# A nanobody on the strands and loops of a tail protein

The surface this nanobody covers on its target, a tail protein, is a set of β-strands bordered by loops. The strands offer aromatic, aliphatic and polar side chains, while the loops carry several acidic ones. Every structure and every effect on binding described here comes from computation, not measurement.

Target: MLKKLGLVDFHKALKQNIEFFTNKRAYDFVPDGTAAPFYVIEVVDKYPEGTKVMWAEVFSVWIHAIAEEDNSKIGVYSLVEELEEALTMELELPDGFELIRQEQTGIQSLQKDESGEWHAIISYDFKIAYGFKSKI

Starting nanobody: QVQLQESGGGLVQAGGSLRLSCAASGYDLILYDMGWYRQAPGKEREFVAAIYVGGRTDYADSVKGRFTISRDNAKNTVYLQMNSLKPEDTAVYYCAAKRPTRRRFDYWGQGTQVTVSS

A model of the two together, with the target as the first chain:
Amino acid sequence: MLKKLGLVDFHKALKQNIEFFTNKRAYDFVPDGTAAPFYVIEVVDKYPEGTKVMWAEVFSVWIHAIAEEDNSKIGVYSLVEELEEALTMELELPDGFELIRQEQTGIQSLQKDESGEWHAIISYDFKIAYGFKSKI
Amino acid sequence: QVQLQESGGGLVQAGGSLRLSCAASGYDLILYDMGWYRQAPGKEREFVAAIYVGGRTDYADSVKGRFTISRDNAKNTVYLQMNSLKPEDTAVYYCAAKRPTRRRFDYWGQGTQVTVSS
Repeated sequence: MLKKLGLVDFHKALKQNIEFFTNKRAYDFVPDGTAAPFYVIEVVDKYPEGTKVMWAEVFSVWIHAIAEEDNSKIGVYSLVEELEEALTMELELPDGFELIRQEQTGIQSLQKDESGEWHAIISYDFKIAYGFKSKI
Repeated sequence: QVQLQESGGGLVQAGGSLRLSCAASGYDLILYDMGWYRQAPGKEREFVAAIYVGGRTDYADSVKGRFTISRDNAKNTVYLQMNSLKPEDTAVYYCAAKRPTRRRFDYWGQGTQVTVSS
């Protein structure tokens, strides 16, 4: 009997990685009035991508980087670069799960909002194996 | 400035359904926490539903299980699907937006009337 990696465990692994390597908070839900800068993790899709012999799923995420109000883009660029560096480090997953692919799939948005805060959205895919289809 | 325009209101019989839309312009809605509020005659404006940056949703207890908030980034639109409507759902419904760093919703639409007949 196979267990998939749960969304809670996936989110925890991603949050721990980002927070450890960037020294910034990474939220799933931002408490009202939280001061920038911070990241927000949004799981936007999860779908099967196994092979004939392997059970696997892809977790597609958007990671929001929200910077302090600033006249320049340096703050949001630094947040994006720190995130990119953090995510060269593979996620630490619970026993029974193996990271097959961890890659940036693009920058969805990079803009300054009406309040003057810069906000970037960076997309990543994480393919995680949770078992084999072949009989032992 | 973000501008919000509601649509989809109208008259519906109790037990029926409506889908409200809130089109955003000026800025992408994916940057904002989005909410729906309503105000019945003689009552204070009350929270209905929200969808936050990061994807979390919240609902008022009075609408849980009946209403669903969602968004379509390609259309820059937030929806409120209202099912199993009751006469007490009669109100003007407002779309609202805020940045995650703010405590209160700062941007409001003009409102759309929903009337649920017995």

Residues are numbered sequentially along each chain, not by an antibody scheme. Each variant is built on the template, the best design so far, and compared with it.

## CDR1 and CDR3 along the target's Q111–H119 stretch

The edit L31→S shortens a leucine that rests on target Q111 and H119. Predicted binding after this edit deteriorates. The serine hydrogen-bonds to Q111 and still meets H119, but binder R99 loses its polar links to target E117 and H119. The new bond probably cannot repay the lost hydrophobic bulk.

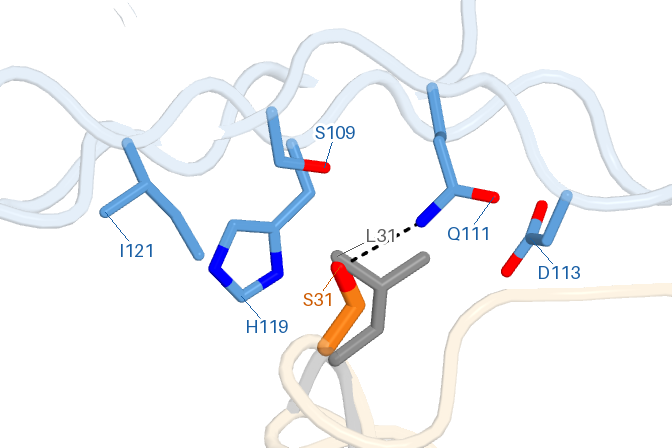
L31→S near target Q111 and H119, with the old side chain gray, the new one orange and target residues blue. In every panel, a dashed line is a polar contact in that particular model; a bond that most other predictions lack is treated as absent in the text.

In L31→E/R99→Y/T101→V/Y107→F, the leucine goes along with R99, which forms salt bridges to target D113 and E117, and with T101 and Y107, which hydrogen-bond to E117 and E114. Compared with the template, this variant shows a large loss of predicted affinity. No reliable pose emerges. Removing polar partners while adding a carboxylate near an acidic loop may be too much.

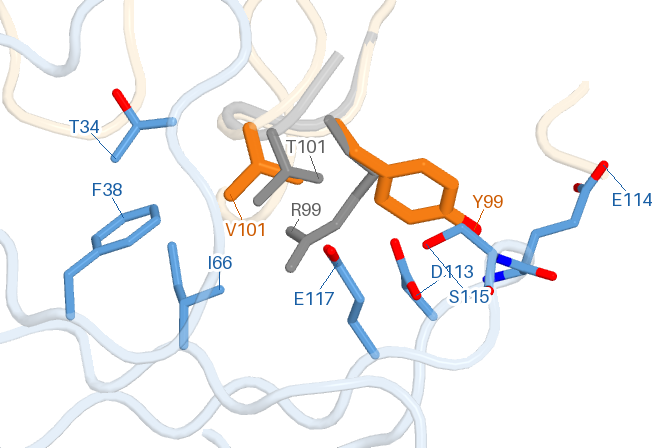
R99→Y/T101→V overlaid on the earlier pose, near target F38, D113 and E117.

Y32→E/Y107→N replaces a tyrosine that grazes target D113 and E114 and another that bonds to E114. Under these edits, the modelled interface becomes much weaker. The binder finds no convincing placement, perhaps because the new glutamate faces like charges.

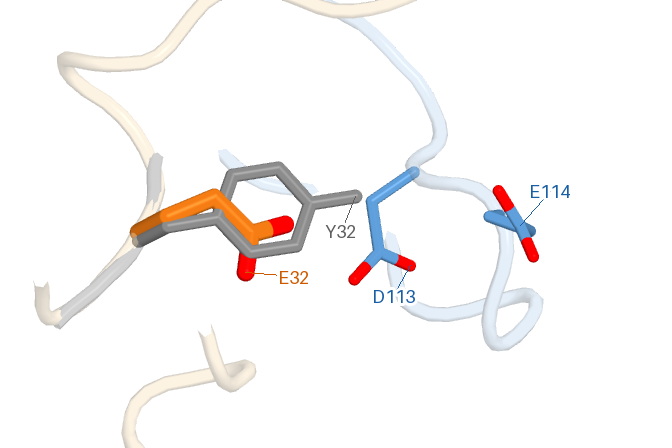
Y32→E overlaid on the earlier pose, beside target D113 and E114.

## The strand face around target H64

D28→S/V53→I/P100→I/R104→S alters the binder's hydrogen bond to target Q111, a valine against H64 and H119, a proline against I66, and an arginine with no stable partner. Predicted binding deteriorates sharply. S28 only brushes Q111, while I53 lies against target W62 and H64, and I100 against V40 and H64. The lost aspartate bond is one plausible cause.

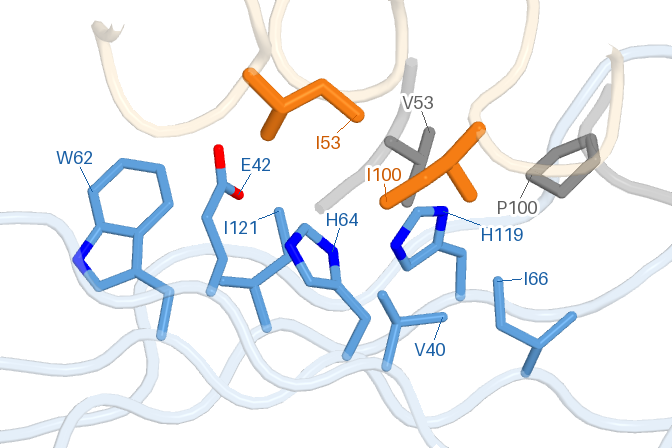
P100→I/V53→I near target V40, W62, H64 and I66.

Y52→F/V53→R/R99→L/R102→S changes a tyrosine on target F29, the valine on H64 and H119, the salt-bridging R99, and an arginine skimming target D32 and G33. The variant shows a steep loss of computed affinity. Its pose is uncertain. A long, charged residue at 53 may fit poorly against the strands, though no edit is isolated.

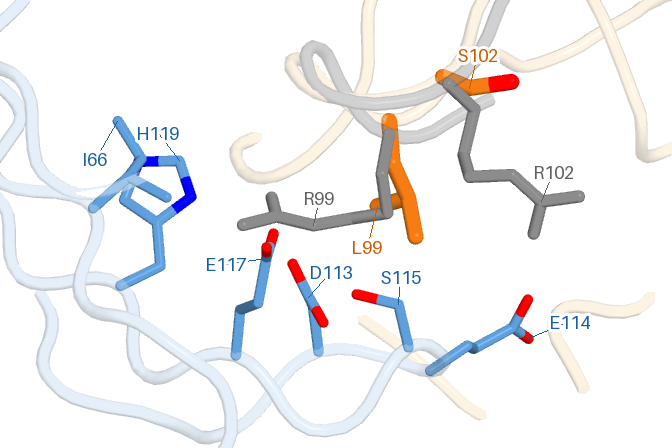
R99→L/R102→S near target D113, S115 and E117.

L31→W/V53→I enlarges the two binder residues that flank target H119. The interface is predicted to become much weaker. W31 bonds to target S109 and spreads over Q111, K112, D113 and H119, and I53 meets V40 and H64. However, binder Y27 leaves D113 and E114, and binder D28 loses its bond to Q111. The indole seems to displace its neighbours.

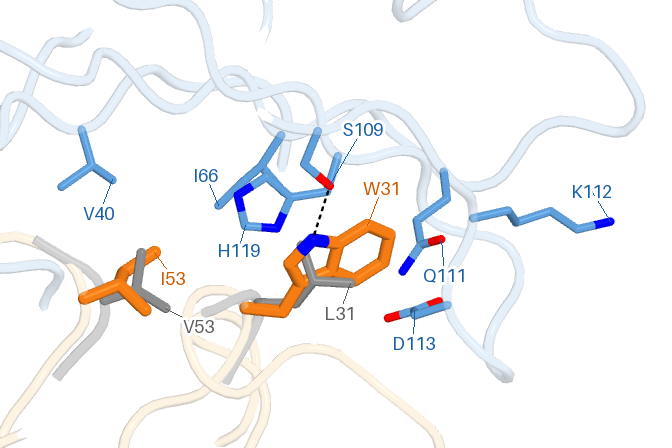
L31→W/V53→I near target V40, S109, Q111 and H119.

## The rim at target E114 and F29

L31→I/Y107→F reshapes the leucine on target Q111 and H119 and removes the hydroxyl that bonds to E114. Predicted binding improves, and this variant becomes the template. I31 keeps the leucine's partners and F107 still leans on E114. Binder Y32 now hydrogen-bonds to E114, and binder D28 adds a backbone bond to Q111. CDR1 may be better seated, but either edit could be responsible.

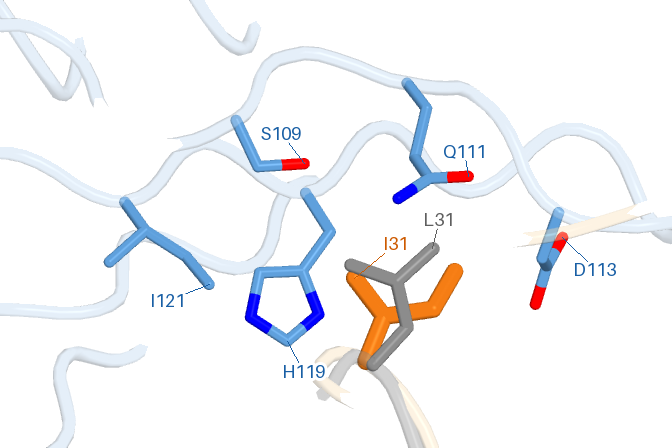
L31→I near target Q111 and H119.

Y52→F takes the hydroxyl from the ring lying against target F29. Relative to the template, predicted affinity is essentially unchanged, and Y52 stays. The phenylalanine makes the same contact, suggesting that the hydroxyl contributes little.

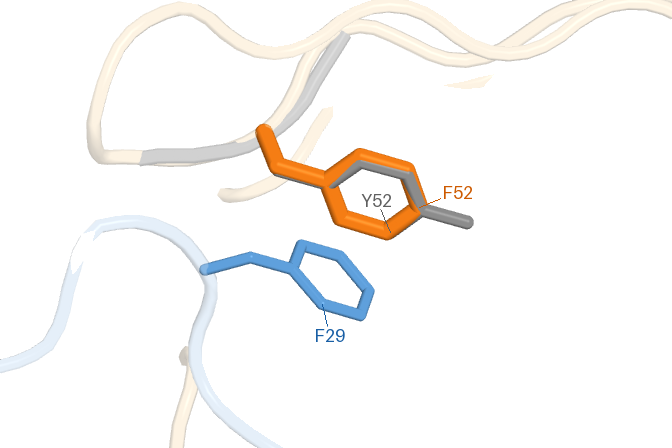
Y52→F beside target F29.

G54→V/G55→S/R103→I/F107→H replaces two glycines that skim target E42, an arginine against G33, and the ring on E114. The modelled interface becomes weaker. V54 reaches target V40 and E42, and H107 bonds to E114, but binder V53 comes away from H64 and H119. Side chains in place of the glycines may lever CDR2 off the strands.

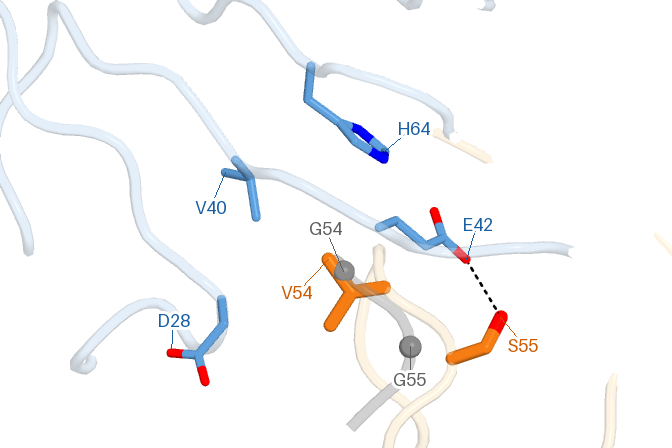
G54→V/G55→S near target V40, E42 and H64.

## Contacts with target D32 and Q111

K98→W replaces a lysine that forms a salt bridge with target D32. Predicted binding deteriorates greatly. The tryptophan finds no lasting partner and the pose shifts, separating binder D28, I30 and V53 from some of their contacts at Q111, I121 and H119. Both the lost charge and the added bulk could contribute.

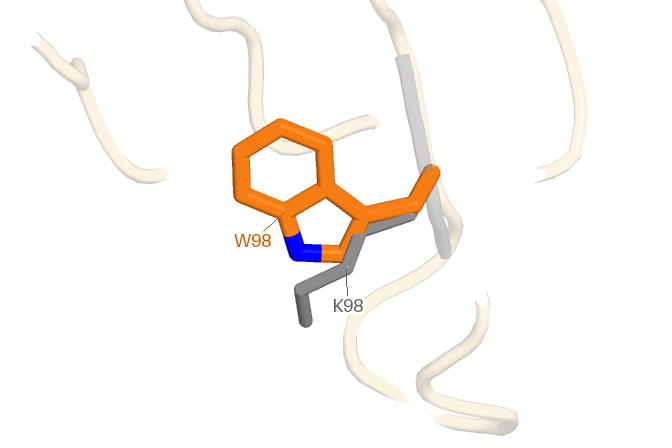
K98→W, with the old binder overlaid on the new pose and no target residue close enough to draw.

Y27→F/Y52→F removes hydroxyls from the rings against target D113 and E114 and against F29. The variant shows no real change in predicted affinity and is not kept. F52 holds its place while F27 loses steady contact, so the ring contacts at 27 appear dispensable.

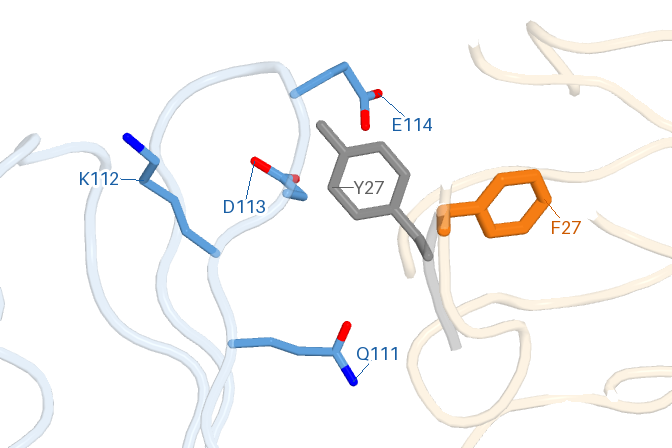
Y27→F near target K112, D113 and E114.

Y27→K/I31→N/G54→K/R56→M changes the tyrosine on target D113 and E114, the isoleucine on Q111 and H119, the glycine near E42, and an arginine on F29. The computed interface becomes far weaker. No dependable pose remains. A polar residue at 31 echoes the earlier serine, but the other edits may share the blame.

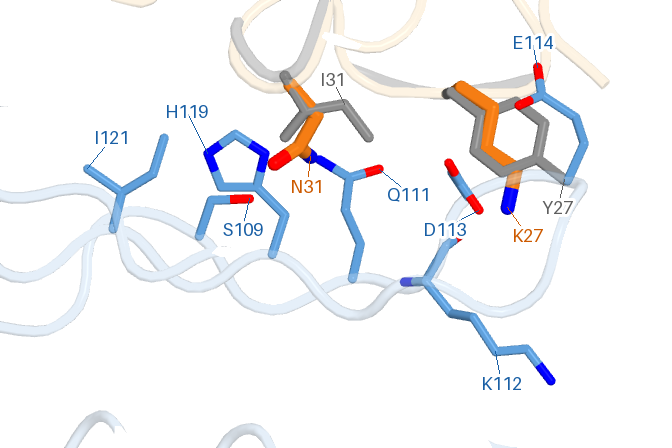
I31→N/Y27→K overlaid on the earlier pose, near target Q111, E114 and H119.

D28→S/I31→L removes the aspartate that hydrogen-bonds to target Q111 and restores leucine beside Q111 and H119. Predicted binding deteriorates severely. The model cannot place the binder with confidence. Because leucine supports a pose in the starting design, suspicion falls mainly on losing the aspartate.

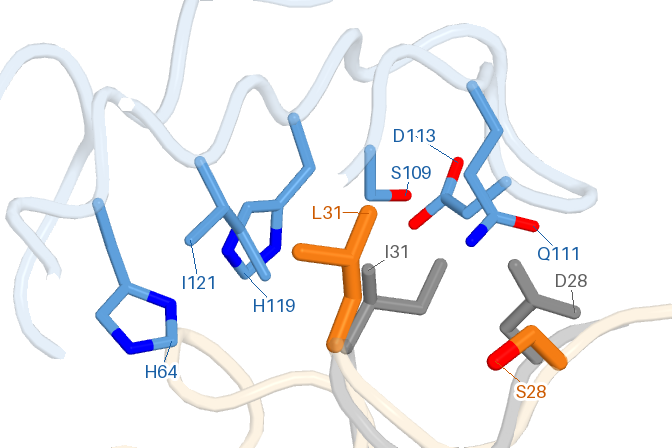
I31→L/D28→S overlaid on the earlier pose, near target S109, Q111 and H119.

## Target D113–H119 and the adjoining strands

R99→P removes the arginine that pairs with target D113 and E117 and hydrogen-bonds to H119. Compared with the template, the variant shows a gain in predicted affinity and takes its place. P99 nestles against D113 and S115. CDR1 resettles: binder D28 trades its side-chain bond to Q111 for one to S109, and the I31 backbone bonds to H119. Proline may stiffen CDR3 and free H119 for CDR1, outweighing the salt bridges.

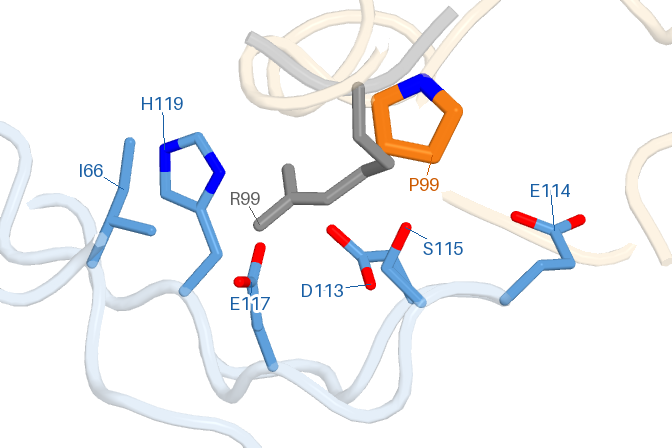
R99→P near target D113, S115, E117 and H119.

Y27→N/V53→I/R104→E/F107→I changes both rings on target E114, the valine on V40, H64 and H119, and an arginine without a steady partner. The modelled interface becomes stronger, and all these edits enter the template. N27 lies against target Q111 and bonds to the K112 backbone, I53 extends to V30, and the binder's G54 backbone bonds to E42. I107 stays on E114, while E104 makes no stable contact. A closer fit is plausible, but I53 also appears in earlier, weaker variants and cannot be credited alone.

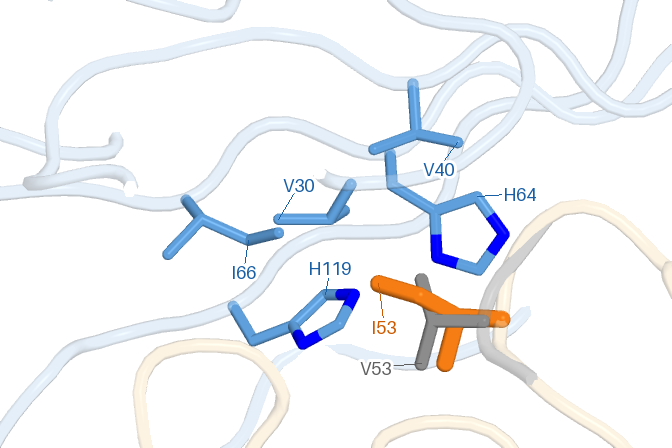
V53→I near target V30, V40, H64 and H119.

N27→Y/I31→L/I53→V/R56→S restores starting residues at the contacts with target K112, H119 and V30, and shortens the arginine on F29. Predicted binding deteriorates. L31 touches more of the strands, yet Y27 and S56 only graze the target, V53 falls short of V30, and the G54 bond to E42 disappears. Looser contact around the edge probably explains the decline.

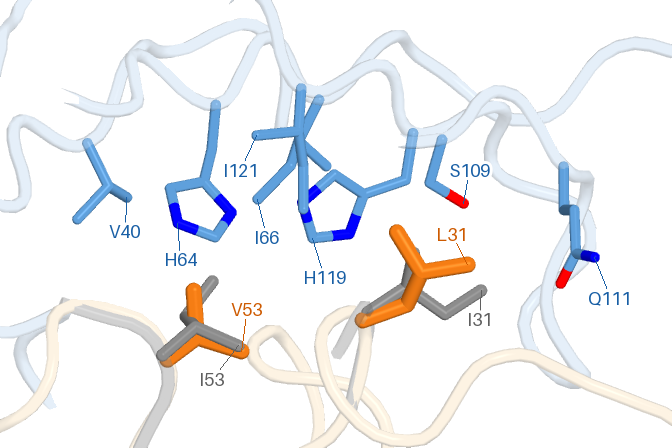
I53→V/I31→L near target V40, H64, Q111 and H119.

N27→Y/I31→L/I53→V/P99→R makes the same reversions and also replaces the proline against target D113 and S115. The variant shows a large loss of predicted affinity. R99 regains its salt bridges and its bond to H119, but binder D28 loses its bond to S109 and I31's backbone bond to H119 is gone. The steeper decline fits the idea that proline lets CDR1 seat better.

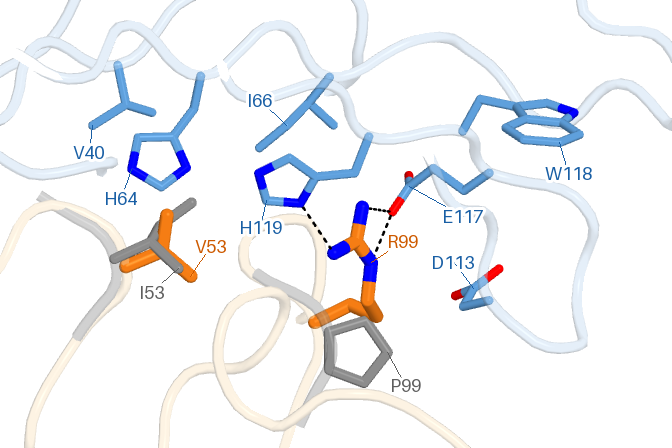
I53→V/P99→R near target H64, D113, E117 and H119.

## What the target wants

The best design carries Y27→N/L31→I/V53→I/R99→P/R104→E/Y107→I. It is predicted to bind far better than the start, with a confidently modelled interface.

Best design: QVQLQESGGGLVQAGGSLRLSCAASGNDLIIYDMGWYRQAPGKEREFVAAIYIGGRTDYADSVKGRFTISRDNAKNTVYLQMNSLKPEDTAVYYCAAKPPTRREFDIWGQGTQVTVSS

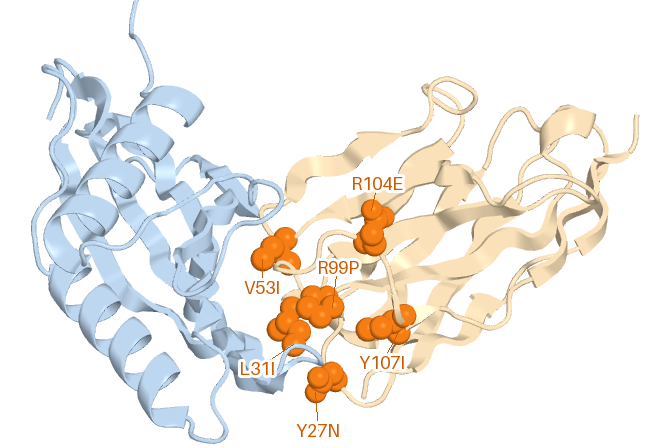
The final complex, with the target pale blue, the binder pale orange and side chains that differ from the start as orange spheres.

The predictions favor medium-sized aliphatic side chains on the target's strands: binder I30 on W62 and I121, I31 on H119, and I53 across V30, V40 and H64. Short polar residues suit the strand edge, with binder N27 bonding to K112 and D28 to S109 and Q111.

At the target's acidic turn, the models prefer proline to arginine at binder position 99, with Y32 and R102 bonding to E114 and T101 to E117. Position 107 accepts a nonpolar side chain, and either tyrosine or phenylalanine at 52 serves against target F29. Binder G54 and R71 engage target E42.

The predictions argue against serine at binder position 31 and tryptophan at 98. Less certainly, since these edits come in groups, they disfavor losing D28, placing a bulky or charged residue at 31, adding side chains at 54, and facing target D113 and E114 with another acid. Extra contacts or salt bridges appear to help only when the neighbouring loops stay seated.